Student: The target is PokP3, with this sequence: MPELTMGELTRILRECAGEGEGVAHDGEFADTLFTDLGYDSLAVLETASRLKRDYGVELTDDEVVDVGTPARLLELARRQIAARS

The starting antibody Fv, numbered sequentially along each chain, is: VH: QVQLVESGGGVVQPGRSLRLSCAASGFTFSDYYMHWVRQAPGKGLEWVAIISYDGDLKYYADSVKGRFTISRDNSKNTLHLQMNSLRAEDTAIYYCARDTRSRVRGSGQTAMDVWGQGTTVTVSS VL: QSVLTQPPSVSEAPRQRVTISCSGSSSKGRFSDINWYQQFPGKAPKLLIYYADKRASGVSDRFSGSKSGTSASLAISGLQSEDEAYYYCAALDLNLPVIVFGGGTKLTVL

Tutor: Every structure and binding effect we discuss is inferred by computation, and none is an observation.

Student: In the first round, what do heavy-chain Val104 to Gly and Thr110 to Ser do to affinity?

Tutor: They raise predicted affinity greatly, and this design becomes the reference. Both sit in CDR-H3. Val104 has no steady contact, whereas Gly104 forms a backbone hydrogen bond with target Cys16. Ser110 gives up threonine's bond to target Asp40, but heavy-chain Ser107 gains a backbone bond there, and heavy-chain Tyr53 now hydrogen-bonds to target Glu46. Glycine's flexibility may help the loop settle, though neither substitution can be credited alone.

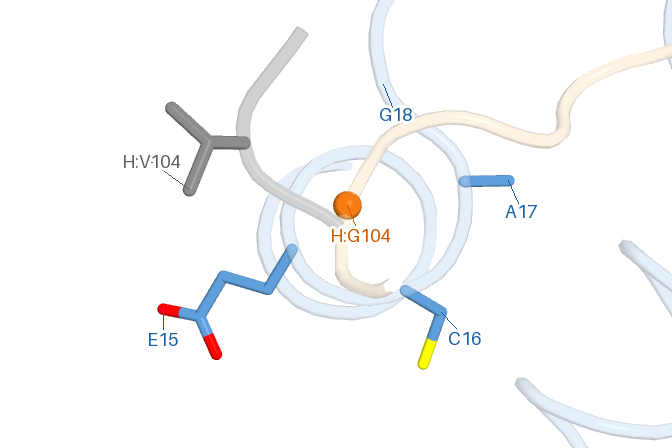
Heavy-chain Val104 to Gly near target Glu15, Cys16, Ala17 and Gly18, with the old side chain in gray, the new in orange and the target in blue. Here and below, any dashes link polar atoms that lie close in one sampled model; a bond that most other predictions lack is treated as absent in the text.

Student: How does heavy-chain Arg105 to Lys affect the thermodynamic favourability of binding?

Tutor: It is essentially unaffected in the model, so the reference stays. Arginine only grazes target Cys16 and Ala17, and lysine does likewise, also brushing Gly18. The charge is kept, and there is little contact to lose.

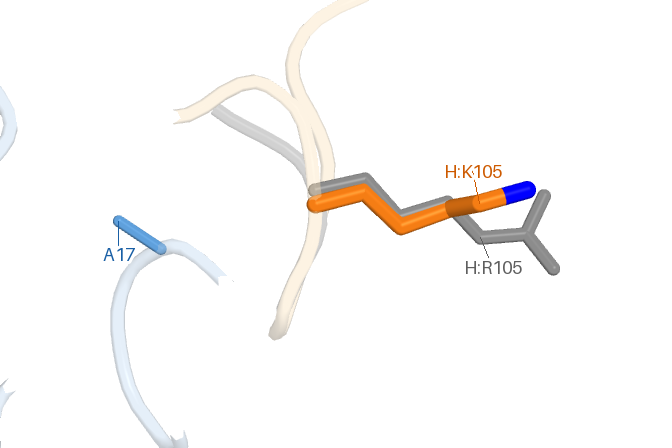
Heavy-chain Arg105 to Lys beside target Ala17.

Student: What consequence do heavy-chain Gly104 to Phe and light-chain Leu96 to Ile have for binding?

Tutor: Predicted binding becomes weaker. Phe104 loses the backbone bond to target Cys16. Heavy-chain Ser107 also loses its bond to target Asp40, and light-chain Pro97 its contact with target Leu42. Ile96, in CDR-L3, turns a glancing contact with target Ser41 into a backbone hydrogen bond. The bulky ring may disturb CDR-H3, but the two effects are not separated.

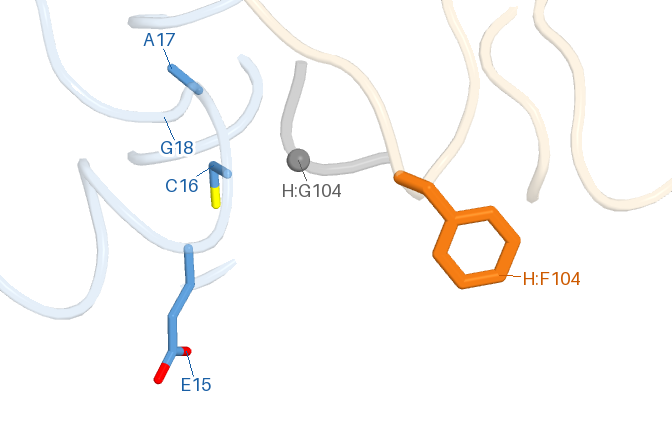
Heavy-chain Gly104 to Phe near target Glu15, Cys16, Ala17 and Gly18.

Student: What do heavy-chain Tyr33 to Phe and Arg101 to Thr do to affinity?

Tutor: They lower predicted affinity sharply, and the binder cannot be placed reliably. In the reference, Tyr33 in CDR-H1 hydrogen-bonds to target Glu46, while Arg101 in CDR-H3 forms a salt bridge with target Asp40 and lies against Leu42. Phenylalanine lacks the hydroxyl, and threonine lacks the charge and reach. Either loss could be responsible.

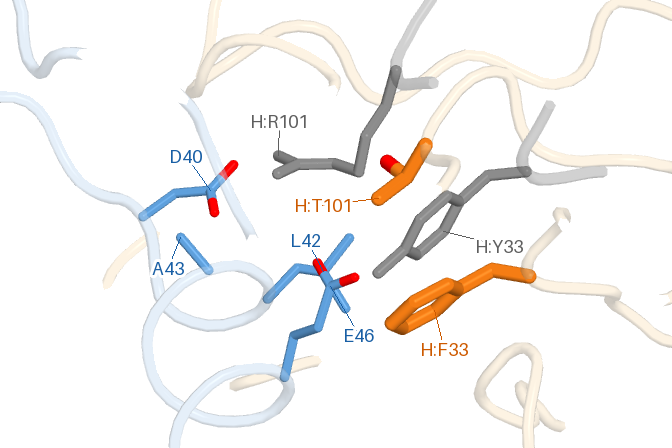
Heavy-chain Tyr33 to Phe and Arg101 to Thr, with target Asp40, Leu42, Ala43 and Glu46.

Student: How is the favourability of binding affected by heavy-chain Tyr59 to Thr?

Tutor: It goes down steeply in the prediction. This CDR-H2 tyrosine rests against target Leu42, Leu45 and Asp61, while threonine makes no lasting contact. It still has a hydroxyl, but is probably too short to cover the leucines.

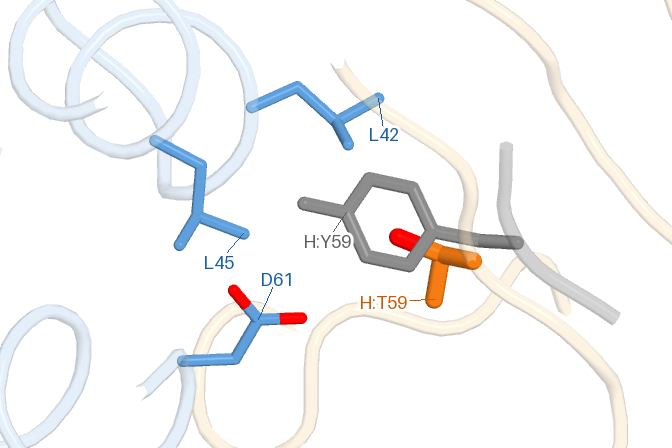
Heavy-chain Tyr59 to Thr, with target Leu42, Leu45 and Asp61.

Student: What does light-chain Asp93 to Lys mean for binding?

Tutor: Predicted binding is about the same, and the reference stays. Either residue merely skims target Ser41, which may explain why reversing the charge is tolerated. Heavy-chain Gly104 loses its bond to target Cys16, and heavy-chain Ser107 loses contact with target Tyr39 and Asp40, so those interactions seem not to be indispensable.

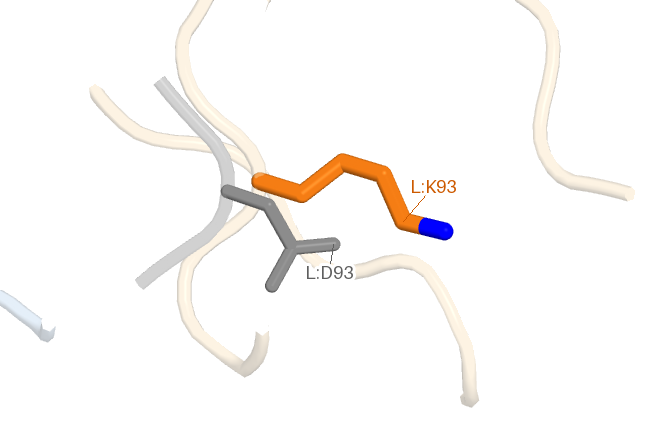
Light-chain Asp93 to Lys, with no target residue close enough to be drawn.

Student: What does heavy-chain Tyr59 to Gly do to affinity?

Tutor: It lowers the computed affinity greatly. The contacts with target Leu42, Leu45 and Asp61 vanish, as does the bond from heavy-chain Gly104 to target Cys16. Together with the threonine result, this suggests the site needs a large side chain.

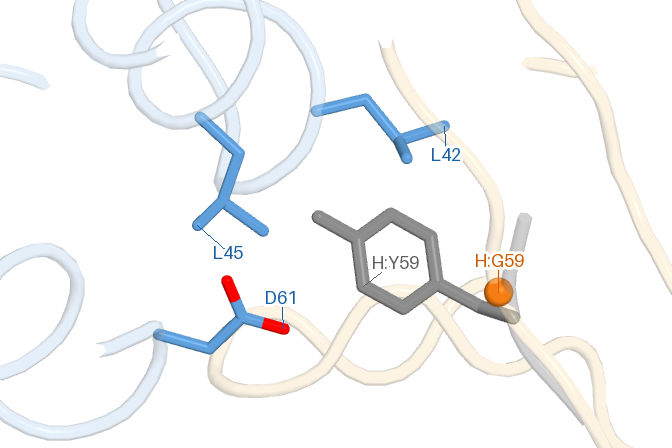
Heavy-chain Tyr59 to Gly, with target Leu42, Leu45 and Asp61.

Student: How does favourability respond to heavy-chain Leu57 to Asn?

Tutor: It is predicted to fall a long way. Leucine, in CDR-H2, nestles against target Leu45 and Glu46, whereas asparagine only brushes them and Ser49. Heavy-chain Tyr59 also loses contact with target Asp61, and heavy-chain Gly104 and Ser107 lose their bonds to target Cys16 and Asp40. The sizes are similar, so a polar amide probably suits this greasy patch of helix poorly.

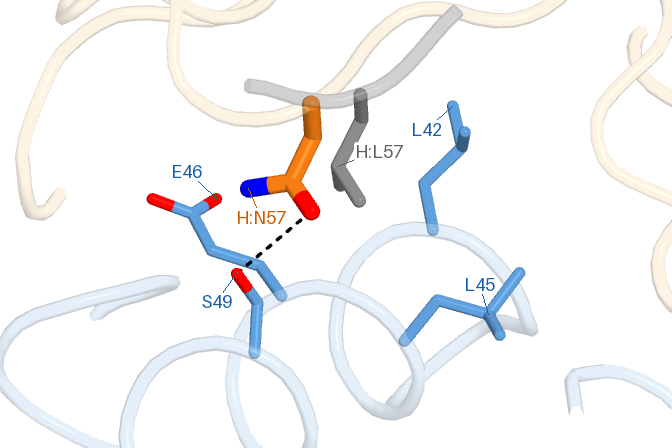
Heavy-chain Leu57 to Asn, with target Leu42, Leu45, Glu46 and Ser49.

Student: What follows for binding from heavy-chain Ser107 to Gly and light-chain Pro97 to Val?

Tutor: Modelled binding becomes stronger, and both enter the reference. Gly107 keeps the backbone bonds to target Ala17 and Asp40 but sheds serine's packing against Ala17 and Tyr39. Val97 keeps proline's contact with target Leu45, while it and light-chain Leu92 lose touch with target Leu42. These losses do not explain the gain, and either substitution could be behind it.

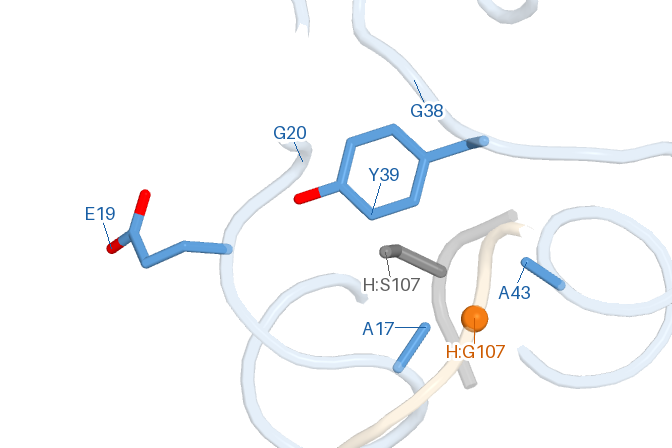
Heavy-chain Ser107 to Gly, with nearby target residues including Ala17, Gly38 and Tyr39.

Student: What happens to affinity with heavy-chain Tyr59 to His and Arg101 to Asn?

Tutor: Predicted affinity drops severely, with no trustworthy bound arrangement. In the reference, Tyr59 covers target Leu42 and Leu45 and hydrogen-bonds to Asp61, while Arg101 pairs with target Asp40. Histidine is smaller and more polar than tyrosine, and asparagine cannot form a salt bridge. Both are plausible causes.

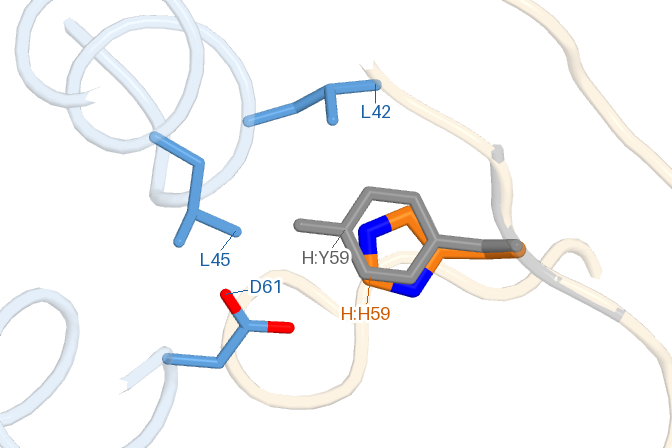
Heavy-chain Tyr59 to His, laid onto the earlier design's pose, with target Leu42, Leu45 and Asp61.

Student: How do heavy-chain Gly104 to Leu and Gly108 to Ser affect favourability?

Tutor: It goes down greatly in the model. Leu104 loses glycine's backbone bonds to target Glu15 and Cys16, and heavy-chain Gly107 loses its bond to target Asp40. Yet Ser108, where glycine hardly makes contact, hydrogen-bonds to the backbone of target Gly38 and Asp40 and leans on Tyr39. Light-chain Leu92 and Leu94 also gain contact with target Leu42 and Thr35, respectively. New contacts evidently need not mean a better design, perhaps because the added side chains strain CDR-H3.

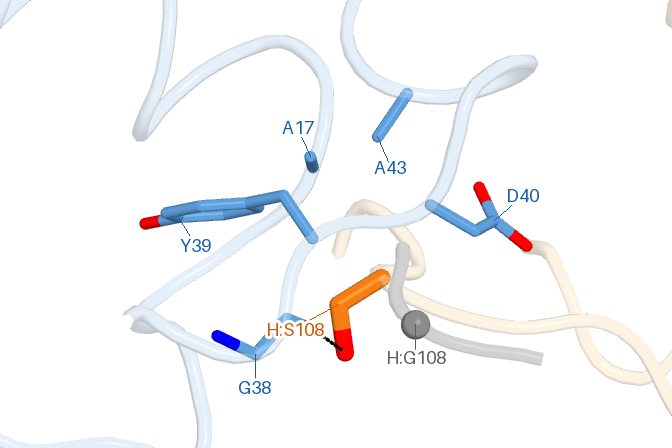
Heavy-chain Gly108 to Ser, with target Ala17, Gly38, Tyr39, Asp40 and Ala43.

Student: What consequence do heavy-chain Tyr33 to Ile and Gly107 to Pro have?

Tutor: Binding is expected to become far weaker, and no dependable complex emerges. Tyr33 normally lies against target Leu42 and Glu46, bonding to the latter through a hydroxyl that isoleucine lacks. Gly107 bonds through its backbone to target Ala17 and Asp40, whereas proline has no amide hydrogen and stiffens the loop. We cannot tell which matters more.

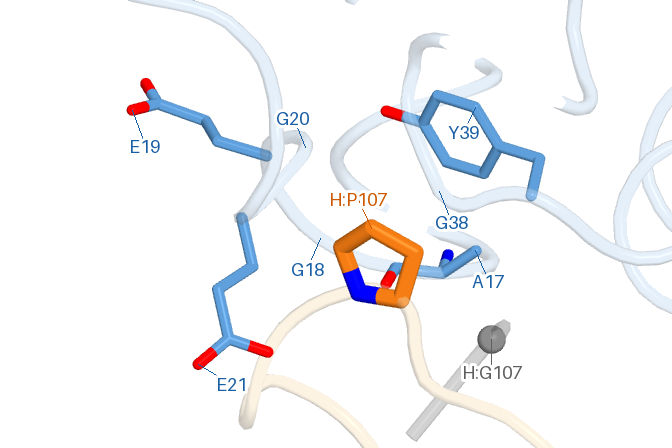
Heavy-chain Gly107 to Pro, with nearby target residues including Ala17, Gly18, Gly38 and Tyr39.

Student: What does heavy-chain Arg103 to Lys do to affinity?

Tutor: Nothing meaningful; predicted affinity holds steady and the reference stays. Both residues only graze target Glu15 and Cys16, so the form of this positive charge seems to matter little.

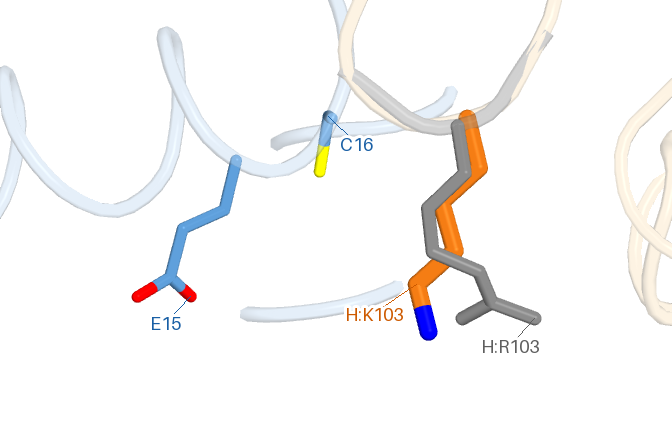
Heavy-chain Arg103 to Lys near target Glu15 and Cys16.

Student: How is favourability affected by heavy-chain Asp56 to His?

Tutor: It goes up in the prediction, and His56 joins the reference. Aspartate, in CDR-H2, forms a salt bridge with target Arg53, while histidine only brushes target Ser49, so the contacts do not account for the gain. Since heavy-chain Asp54 can also pair with that arginine, another negative charge may be unnecessary beside an otherwise acidic surface.

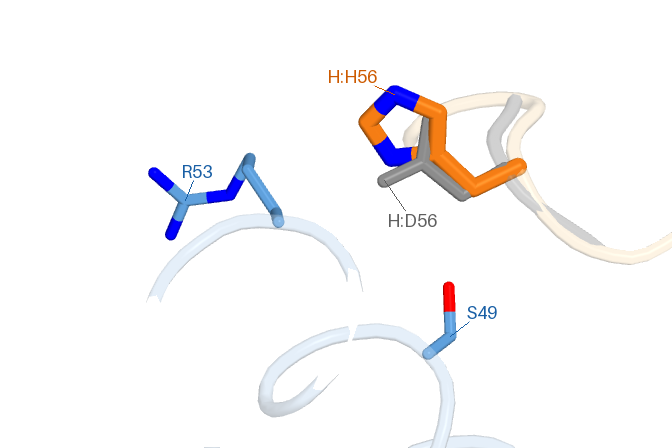
Heavy-chain Asp56 to His, with target Ser49 and Arg53.

Student: What do heavy-chain Ile50 to Pro and Gly104 to Asn mean for binding?

Tutor: Computed binding becomes weaker. Pro50, in CDR-H2, loses isoleucine's faint contact with target Leu42. Asn104 keeps the backbone bond to target Glu15 but not Cys16, and heavy-chain Gly107 loses its bonds to target Ala17 and Asp40. Heavy-chain Tyr53 switches from target Glu46 to Cys16, and heavy-chain Asp54 comes close to the like-charged Glu46. Both loops appear to shift, though the cause could be either substitution.

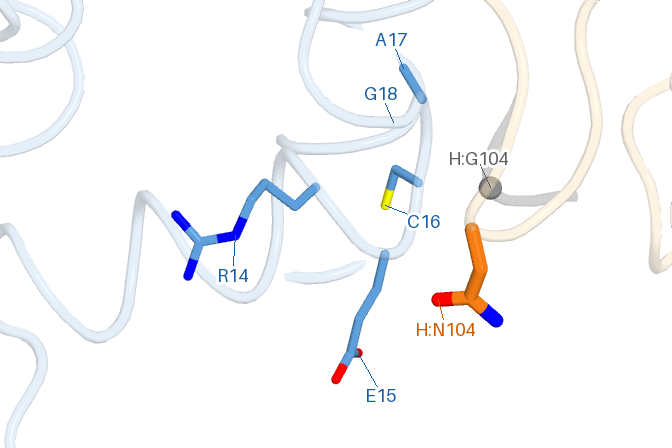
Heavy-chain Gly104 to Asn, with target Arg14, Glu15, Cys16, Ala17 and Gly18.

Student: What does light-chain Ser32 to Gly do to affinity?

Tutor: It raises predicted affinity, and Gly32 is carried forward. Neither residue at this CDR-L1 position makes steady contact with the target, but light-chain Leu92 now rests against target Asp40. The effect is presumably indirect, perhaps letting the neighbouring CDR-L3 sit closer.

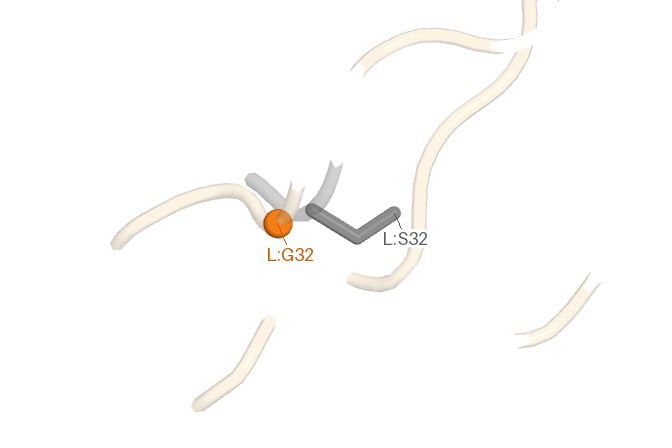
Light-chain Ser32 to Gly, with no target residue close enough to be drawn.

Student: How do heavy-chain Tyr53 to Val and Leu57 to Ser affect favourability?

Tutor: It falls sharply in the model, leaving the binder's position uncertain. Valine cannot reproduce the hydrogen bond from Tyr53 to target Glu46, and serine is too small and polar to replace Leu57 against target Leu45 and Glu46. That agrees with the asparagine result at position 57, but leaves the share of Tyr53 unknown.

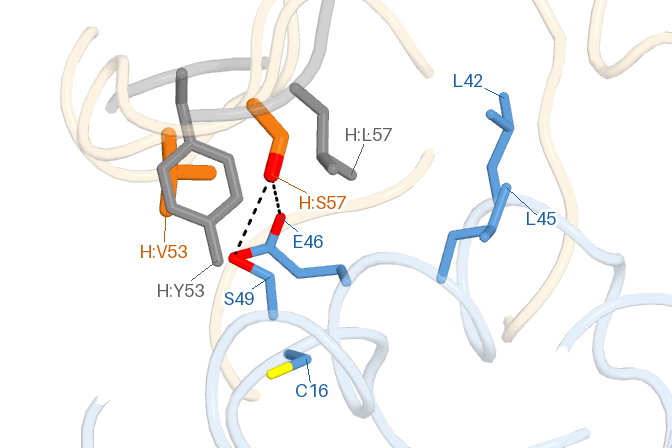
Heavy-chain Tyr53 to Val and Leu57 to Ser, with target Cys16, Leu42, Leu45, Glu46 and Ser49.

Student: Which design is best overall?

Tutor: The reference formed in the light-chain Ser32 to Gly round. It also carries light-chain Pro97 to Val and heavy-chain Asp56 to His, Val104 to Gly, Ser107 to Gly and Thr110 to Ser. It is predicted to bind far better than the start, with a confidently modelled interface. Its sequence is: VH: QVQLVESGGGVVQPGRSLRLSCAASGFTFSDYYMHWVRQAPGKGLEWVAIISYDGHLKYYADSVKGRFTISRDNSKNTLHLQMNSLRAEDTAIYYCARDTRSRGRGGGQSAMDVWGQGTTVTVSS VL: QSVLTQPPSVSEAPRQRVTISCSGSSSKGRFGDINWYQQFPGKAPKLLIYYADKRASGVSDRFSGSKSGTSASLAISGLQSEDEAYYYCAALDLNLVVIVFGGGTKLTVL

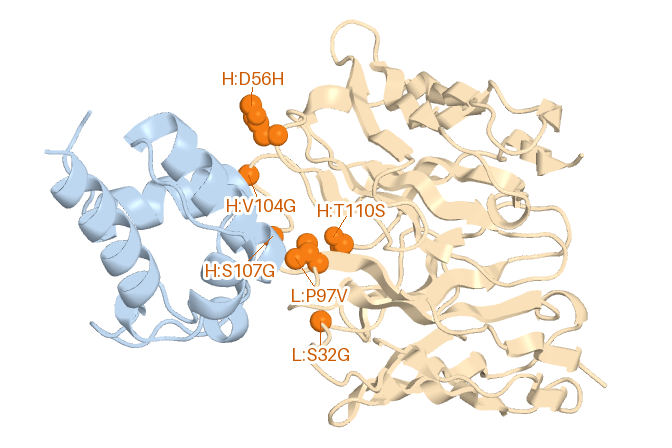
The whole final complex, with the target in pale blue, the binder in pale orange and side chains that differ from the start as orange spheres.

Student: So what does PokP3 want from a binder?

Tutor: The predictions favor large side chains with nonpolar surface over target Leu42 and Leu45. Heavy-chain Leu57 and Tyr59 have the clearest support, with the tyrosine also bonding to target Asp61, and light-chain Val97 adds to the cover.

Around that patch, they favor the hydroxyls of heavy-chain Tyr33 and Tyr53 at target Glu46, and heavy-chain Arg101 at target Asp40, though these are only changed in paired substitutions. Target Arg53 pairs with heavy-chain Asp54 and, in the final model, lies against heavy-chain His56. Light-chain Leu92 and Leu94 rest against target Asp40.

They also favor a supple CDR-H3, with heavy-chain Gly104 and Gly107 bonding through their backbones to target Glu15, Cys16, Ala17 and Asp40, and glycine at light-chain position 32. They argue against small or polar replacements for heavy-chain Leu57 and Tyr59 and, more tentatively, against removing the partners of target Glu46 and Asp40 or adding bulk or rigidity at those CDR-H3 glycines.